# A minibinder on the surface of a pyrophosphokinase

The surface covered by this binder combined an exposed β-strand near the target's C terminus, a neighbouring hydrophobic patch and a scattering of acidic side chains. The target was 2-amino-4-hydroxy-6-hydroxymethyldihydropteridine pyrophosphokinase from Bacteroidota. All structures and outcomes here were computed, and none was confirmed by experiment.

Target sequence: MHTYYFLLGSNVGNRKENLTKAIDVIHKEIGTVIARSSVYETEPWGLKDQPDFYNMAIEVHSAMDPEKVFVKVKEIEQLLERENNIKWGPRSIDVDILYCDQIVMKKDHLQIPHPQIYNRNFVLIPLMEIAGDYTDPVKKHTIEEIYDACEDECEVFMLDD

Starting binder, 63 residues: MRYRVTKEIIKKMKKILEEWLKENGLTEKDENDEDVIYSFYLKYGDKYGYSFRAMAFLVLFYR

In silico complex, binder last:
């Protein structure tokens, strides 16, 4: 049994609905969703002609190994693209594997921990909400400590109903 | 509601919490008590315009 942390992202269509659909499919196809962060809004990095991203971090318990989870993640992304009735349109959801237990894996198609964690507020802030005291297996620091050291100036907003 | 999350805001709110805890004879160990954090929210939530969820996030995830 593994503990996974995922980052979900959407900047096309009904962004909250896309996140909810992704969580439902992950729960059915990958494993039990244990926790989820608030939804966070971030301004696009370097590109102003794109809508703001909604991002969310989730904790999932699964018996699947990381390579099988990666395959399922890609299938989920493709599935949710087709639900937009735009056959070749932009992807409505991104699903990224951030961590799997204390596993360190560096392959051409799959890196765990995810390389974007260390320098991106839009990853660290949602992840910190649900896993601030989780210790990164490479840096040997908690997510909170990594966030404190991060120099990203991207503005991130917590959405709270 | 949309709440900006920055290190400056987090540091500010944690400092206010630390001072409030001292004023009430409490310590960092009492931060695990939801009633203590809710009392903090009742005093400062409206002043800074935060919901309980947002304030709890800003002051507690550094534990």
């Amino acid at each position: 049994m593994h503990t996974y942390y995922f980052l979900l992202g959407s900047n096309v269509g009904n962004r909250k609905e896309n996140l909810t659909k992704a969580i439902d499919v992950i729960h059915k196809e990958i494993g039990t969703v244990i926790a989820r962060s608030s939804v966070y809004e971030t301004e696009p990095w370097g590109l102003k002609d794109q809508p703001d991203f909604y991002n969310m971090a989730i904790e999932v318990h699964s018996a699947m190994d990381p390579e099988k989870v990666f395959v399922k993640v890609k299938e989920i992304e493709q599935l949710l693209e087709r639900e937009n009735n735009i056959k070749w349109g932009p992807r409505s959801i991104d699903v990224d594997i951030l961590y799997c237990d204390q596993i360190v894996m560096k392959k051409d198609h799959l890196q765990i921990p995810h390389p974007q964690i260390y320098n991106r507020n839009f990853v660290l802030i949602p992840l910190m909400e649900i896993a601030g005291d989780y210790t990164d297996p490479v840096k040997k620091h908690t997510i909170e400590e990594i966030y404190d050291a991060c120099e990203d100036e991207c503005e991130v907003f917590m959405l709270d109903d | 509601m949309r709440y900006r999350v920055t290190k400056e805001i987090i540091k500010k709110m944690k400092k206010i919490l630390e001072e409030w805890l001292k004023e009430n004879g409490l310590t960092e160990k009492d931060e695990n008590d939801e009633d203590v954090i809710y009392s903090f929210y009742l005093k400062y939530g409206d002043k800074y315009g935060y919901s309980f969820r947002a304030m709890a996030f800003l002051v507690l995830f550094y534990r």

In the starting model, the binder's first strand and the following loop paired with target residues V156 to D160. Binder K7, in the first helix, hydrogen-bonded to the backbone of target Y147, D148 and C150, while the third helix lay over the hydrophobic patch. Each step began from the best design so far and was judged against it.

## The paired strand and the third helix

The first step was R4→K, in the binder's strand, where arginine formed a salt bridge with target E155 and rested against F157. According to the prediction, the variant bound about as well as the starting design, and R4 stayed. Lysine kept both partners, suggesting that either long, positive side chain could serve here.

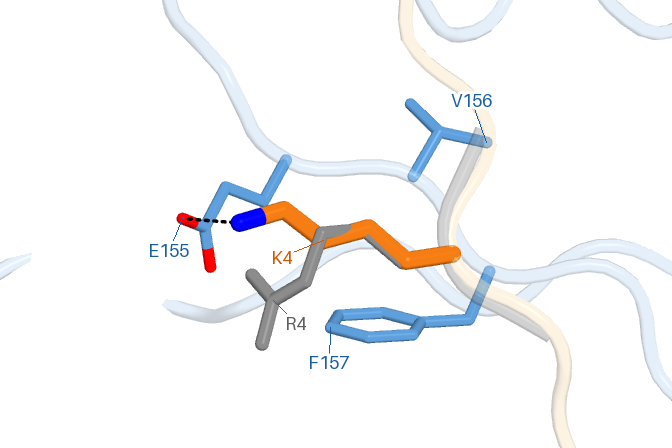
R4→K beside target E155, V156 and F157, with the old side chain gray, the new one orange and target residues blue. Throughout, dashed lines are the polar contacts of just the one model drawn; the text counts only contacts that most of the models share.

R53→I replaced a third-helix arginine that hydrogen-bonded to target S38 and lay against D160. The change undermined the modelled interaction and was dropped. Isoleucine made no lasting contact, and binder F57 lost target Y40 and I125, although binder V5 and M55 gained contacts. A short, branched hydrocarbon probably could not replace arginine's reach and polar tip.

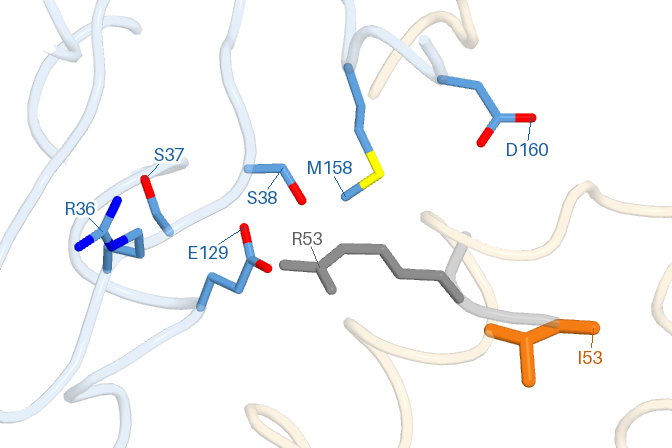
R53→I near target S38, E129, M158 and D160.

The next step combined R53→M, F57→Y and R63→G. Binder R53 touched target S38 and D160, its helix neighbour F57 covered target Y40, I125, E129 and M158, and the terminal R63 grazed target D133 and E144. Introducing these changes lowered predicted binding, so none was kept. Neither M53 nor Y57 held a steady contact, and G63 only skimmed the surface. The loss of both helix contacts was a plausible cause, though no single change could be blamed.

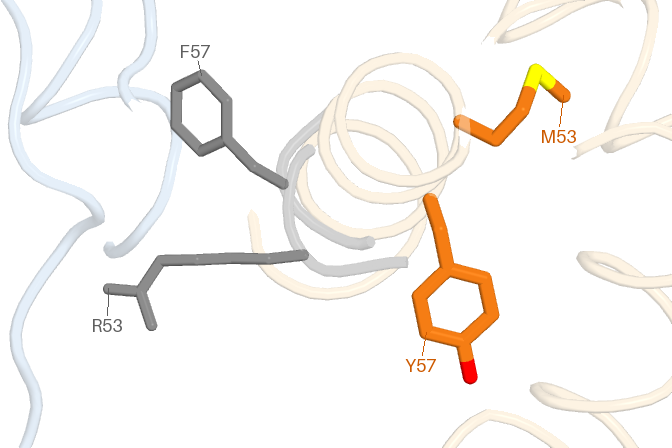
F57→Y and R53→M, with the old binder laid onto the new pose.

R2→P altered a strand residue that formed a salt bridge with target E41 and lay across F157 and L159. The change seemed to hurt computed binding and was discarded. Proline still touched F157 and L159, but the salt bridge vanished, as did the backbone hydrogen bond between binder M1 and target D160. Besides lacking a charge, proline may have distorted the strand with its rigid ring.

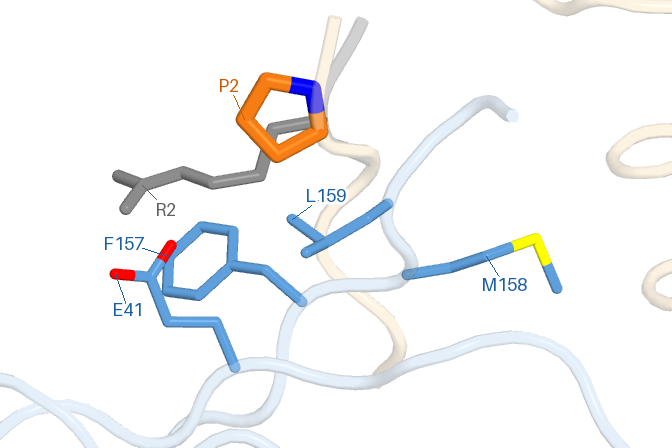
R2→P beside target E41, F157 and L159.

V5→M came just after the strand, where valine touched target I125 and shared a backbone hydrogen bond with V156. The variant was predicted to bind worse than the best design so far, and V5 stayed. Methionine kept these contacts and also reached target M158. The contacts alone did not explain the decline, but the longer side chain may have fitted awkwardly.

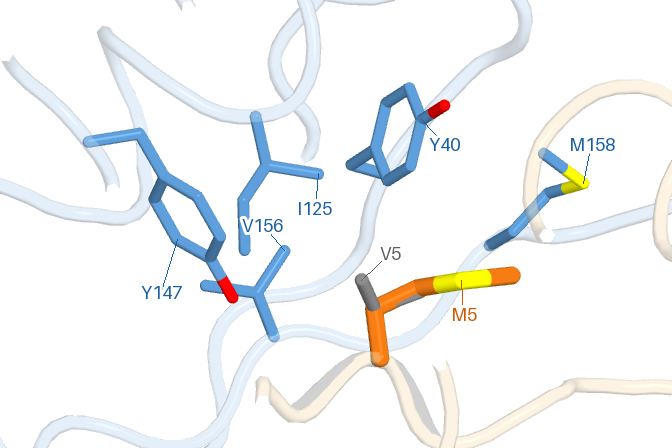
V5→M among target Y40, I125, Y147, V156 and M158.

## An outlying loop and the rim of the interface

E31→Y changed a binder loop residue with no lasting target contact. The change reinforced the predicted interaction and was carried forward. Tyrosine made no steady contact either, so the interface offered no direct explanation.

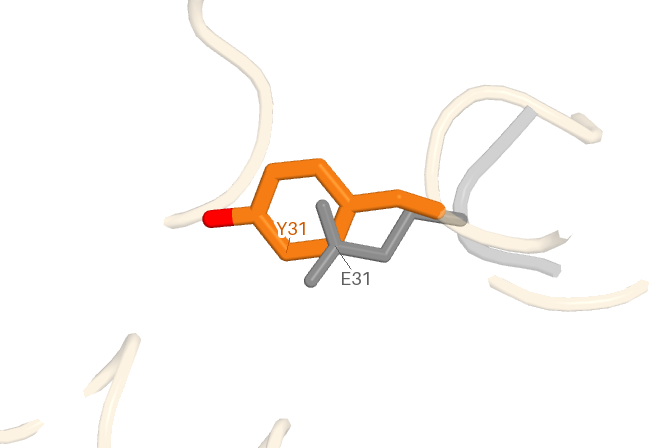
E31→Y, with no target residue near enough to be drawn.

Y62→R lay in the binder's C-terminal loop, where tyrosine now rested on target G132 and D133. Introducing arginine raised predicted binding, and it joined Y31 in the best design so far. R62 kept those contacts and formed salt bridges with target D133 and E144. Binder Y3 and L60 also settled against target M158 and M128, respectively. A positive charge probably suited this acidic rim better than a neutral ring.

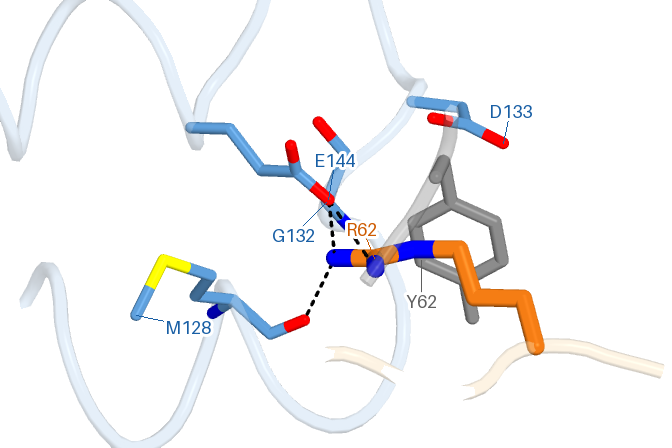
Y62→R near target M128, G132, D133 and E144, with the old binder laid onto the new pose.

## The strand edge and the hydrophobic patch

R4→K was tried again in this background, with arginine still engaging target E155 and F157. The change seemed neutral for computed binding and was not adopted. Lysine again preserved the salt bridge and the packing, supporting the idea that arginine's particular tip was unnecessary here.

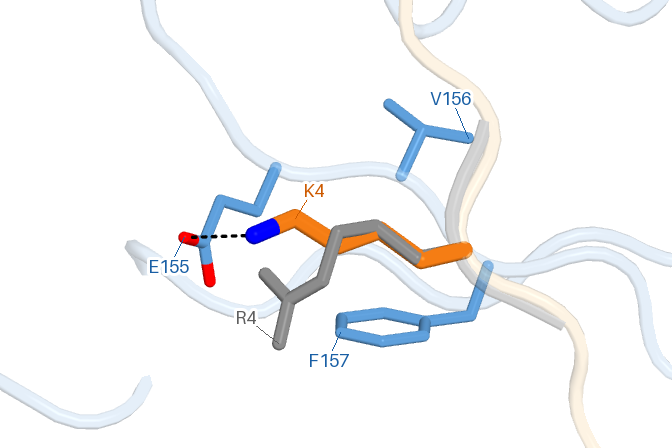
R4→K beside target E155, V156 and F157.

V5→I, A54→L and L60→K came together. Binder V5 contacted target I125 and V156, A54 in the third helix just brushed target M158 and D160, and L60 in the terminal loop leaned on target M128 and E144. By the prediction, this variant bound much like the best design so far, which remained in place. I5 and L54 both reached target M158, whereas K60 had no stable partner and binder R62 lost its salt bridge to target D133. Gains and losses may have cancelled, or each may have mattered little.

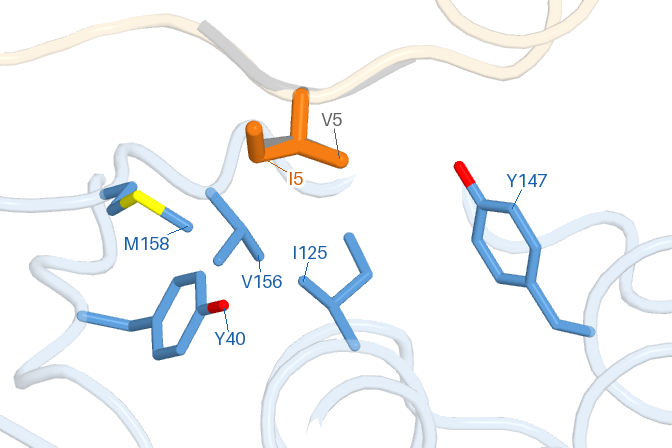
V5→I among target Y40, I125, Y147, V156 and M158.

Another step joined R2→M, R53→Y and L60→S. Binder R2 now paired with target E41 and E43 while covering F157 and L159. Binder R53 engaged target S38 and E129, and binder L60 touched target M128 and E144. These changes weakened the modelled interaction and were set aside. M2 lay against target E41, F157 and L159 without salt bridges, Y53 found no steady partner, and S60 hydrogen-bonded to target E144. Removing positive charges from an acidic interface was a likely cost, although the changes were not separated.

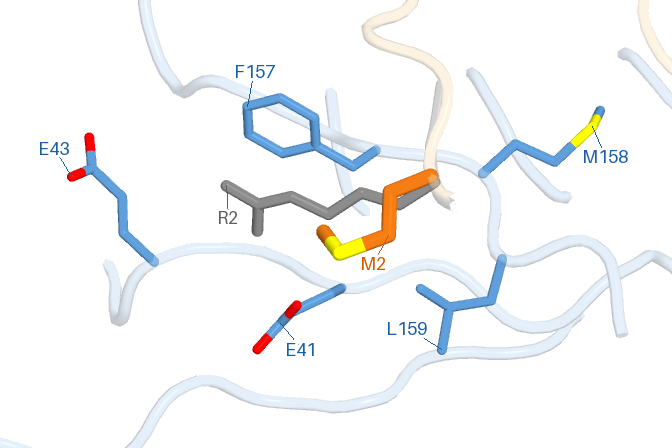
R2→M beside target E41, E43, F157 and L159.

T6→L altered the residue just before the binder's first helix, where threonine only grazed target Y147. Introducing leucine lowered predicted binding sharply, and T6 stayed. Leucine had equally little contact, but binder K7 lost a backbone hydrogen bond to target Y147, and binder Y3 and F57 lost packing against target M158 and Y40, respectively. Threonine often caps the start of a helix, so it may have held its neighbours in position.

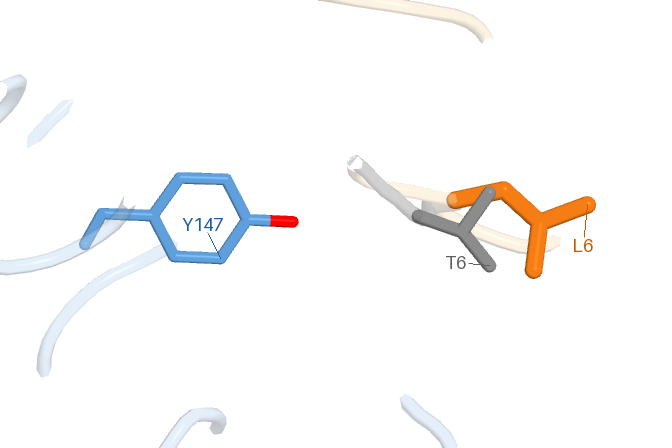
T6→L near target Y147.

M1→H, Y3→I and F57→H spanned the strand and the third helix. Binder M1 and Y3 made backbone hydrogen bonds to target D160 and M158, respectively, with Y3 also resting against both. Binder F57 covered target Y40, I125, M128, E129 and M158. The combination appeared to hurt computed binding and was dropped. The backbone pairing survived, but I3 no longer packed against M158. H57 hydrogen-bonded to target Y40 and lost I125 and M158. Poorer hydrophobic coverage could explain the result, without singling out one change.

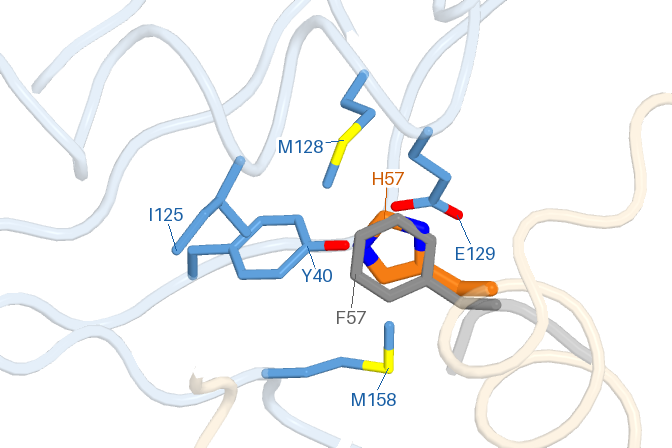
F57→H among target Y40, I125, M128, E129 and M158.

V5→F put an aromatic ring where valine met target I125 and V156. According to the prediction, the variant bound far worse than the best design so far, and it was discarded. Phenylalanine added contact with target M158, but binder K7 lost a backbone hydrogen bond to target Y147. Limited room would fit all the replacements here: compact isoleucine was tolerated alongside other changes, longer methionine did worse, and the bulky ring did much worse.

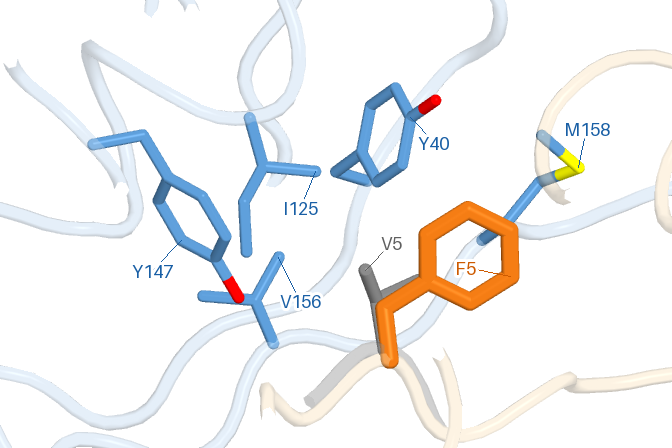
V5→F among target Y40, I125, Y147, V156 and M158.

## The helices at and behind the interface

L17→Y, W20→F and A54→M were made together. Binder L17 and W20, in the first helix, had no lasting target contact, while A54 scarcely reached target M158 and D160. The changes strengthened the predicted interaction, and all were carried forward. M54 settled against target M158, while Y17 and F20 stayed off the interface. Binder R62 gained contact with target M128 but lost its salt bridge to D133. Methionine may have filled a gap, yet leucine had also reached M158 in an earlier combination without a net gain. The first-helix changes might equally have helped through the binder's own fold.

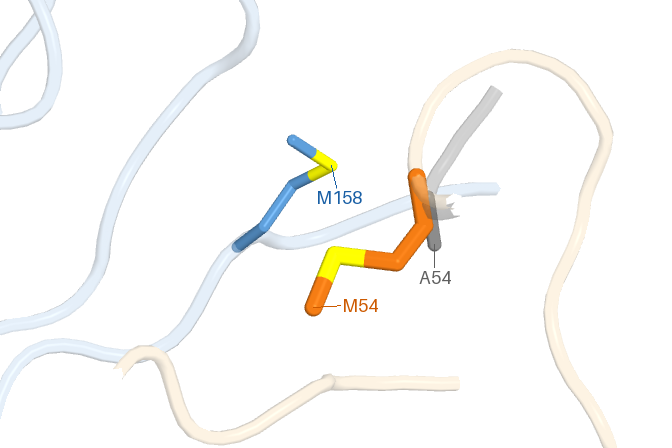
A54→M beside target M158.

I10→V shortened a first-helix side chain that by now only brushed target M128, E144 and Y147. Introducing valine left predicted binding essentially intact, and I10 was retained. Valine grazed only E144. This position probably contributed too little packing for one methyl group to matter.

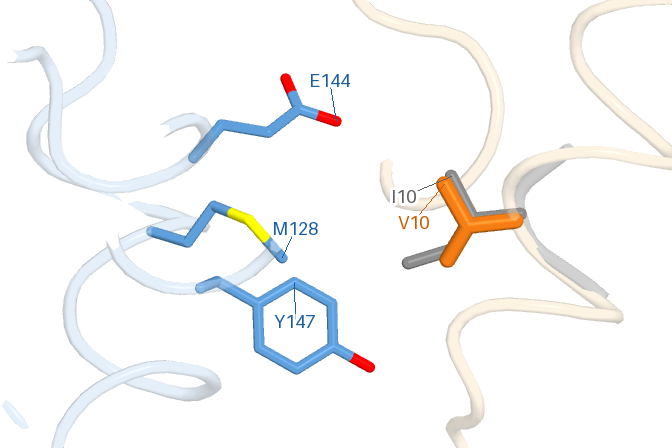
I10→V near target M128, E144 and Y147.

## The acidic residues around the paired strand

Y3→E replaced the binder tyrosine that lay against target M158 and D160 and paired with the backbone of M158. The change seemed to hurt modelled binding and was not kept. Glutamate preserved the backbone hydrogen bond but gave up the packing and placed a negative charge close to target D160. Repulsion and the missing ring probably both contributed.

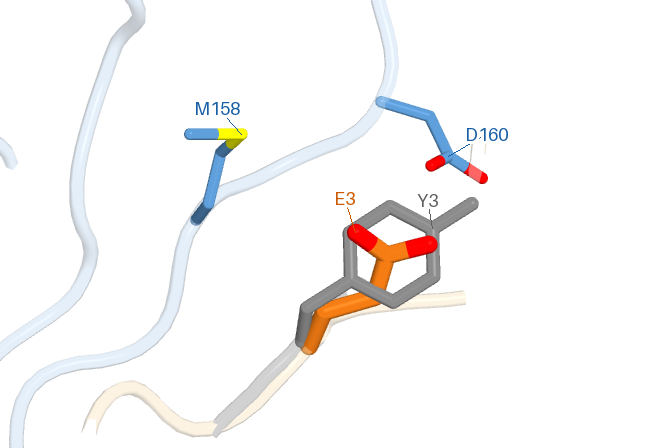
Y3→E beside target M158 and D160.

R2→Y, F57→L and R63→N followed. Binder R2 engaged target E41, E43, F157 and L159, binder F57 covered target I125, M128, E129 and M158, and binder R63 skimmed target T142. With these changes, the variant was predicted to bind far worse, and it was abandoned. Y2 kept its packing and hydrogen-bonded to target Y54, but formed no salt bridges. L57 lost target I125 and M128, N63 remained peripheral, and binder R53 switched its salt bridge from target E129 to D160. Lost charge pairing and thinner hydrophobic coverage may have compounded each other.

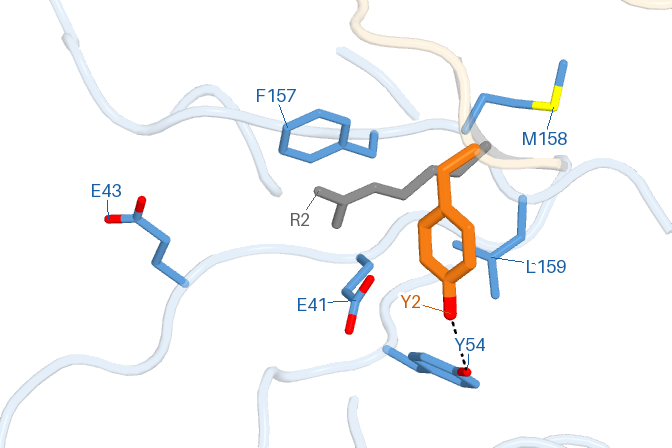
R2→Y near target E41, E43, Y54, F157 and L159.

M1→Q changed the binder's first residue, which shared a backbone hydrogen bond with target D160. The change left the predicted strength of the interaction largely undisturbed, and M1 stayed. Glutamine made the same bond, suggesting that this position worked mainly through its backbone.

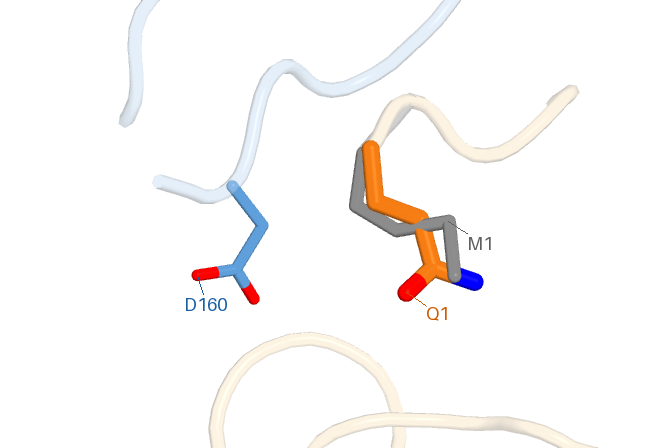
M1→Q beside target D160.

## The interface as a whole

The best design overall carried L17→Y, W20→F, E31→Y, A54→M and Y62→R, and was predicted to bind far better than the start, with a confidently modelled interface.

Final sequence: MRYRVTKEIIKKMKKIYEEFLKENGLTEKDYNDEDVIYSFYLKYGDKYGYSFRMMAFLVLFRR

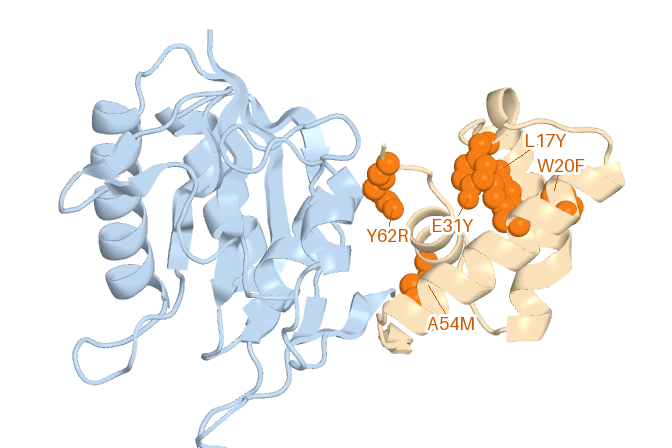
The final complex, with the target pale blue, the binder pale orange and side chains that differ from the start as orange spheres.

The predictions favored a binder that paired its backbone with target V156, M158 and D160 and met the surrounding acids with long, positive side chains. Binder R2 reached target E41 and E43, arginine or lysine at position 4 met target E155, and binder R53 engaged target S38 and E129. Arginine was also preferred to tyrosine at binder position 62, beside target E144, which paired with binder K14 in the final model.

Over the hydrophobic patch, the favored binder had a compact valine at position 5, tyrosine at 3 and phenylalanine at 57, although F57 was only ever replaced alongside other changes. It also kept T6, which probably helped K7 meet the target's backbone. M54 was favored together with Y17 and F20, and Y31 helped for reasons the contacts did not reveal.

The predictions argued against proline at binder position 2, a negative charge at 3, long or bulky side chains at 5, leucine at 6, and uncharged replacements for R2 or R53.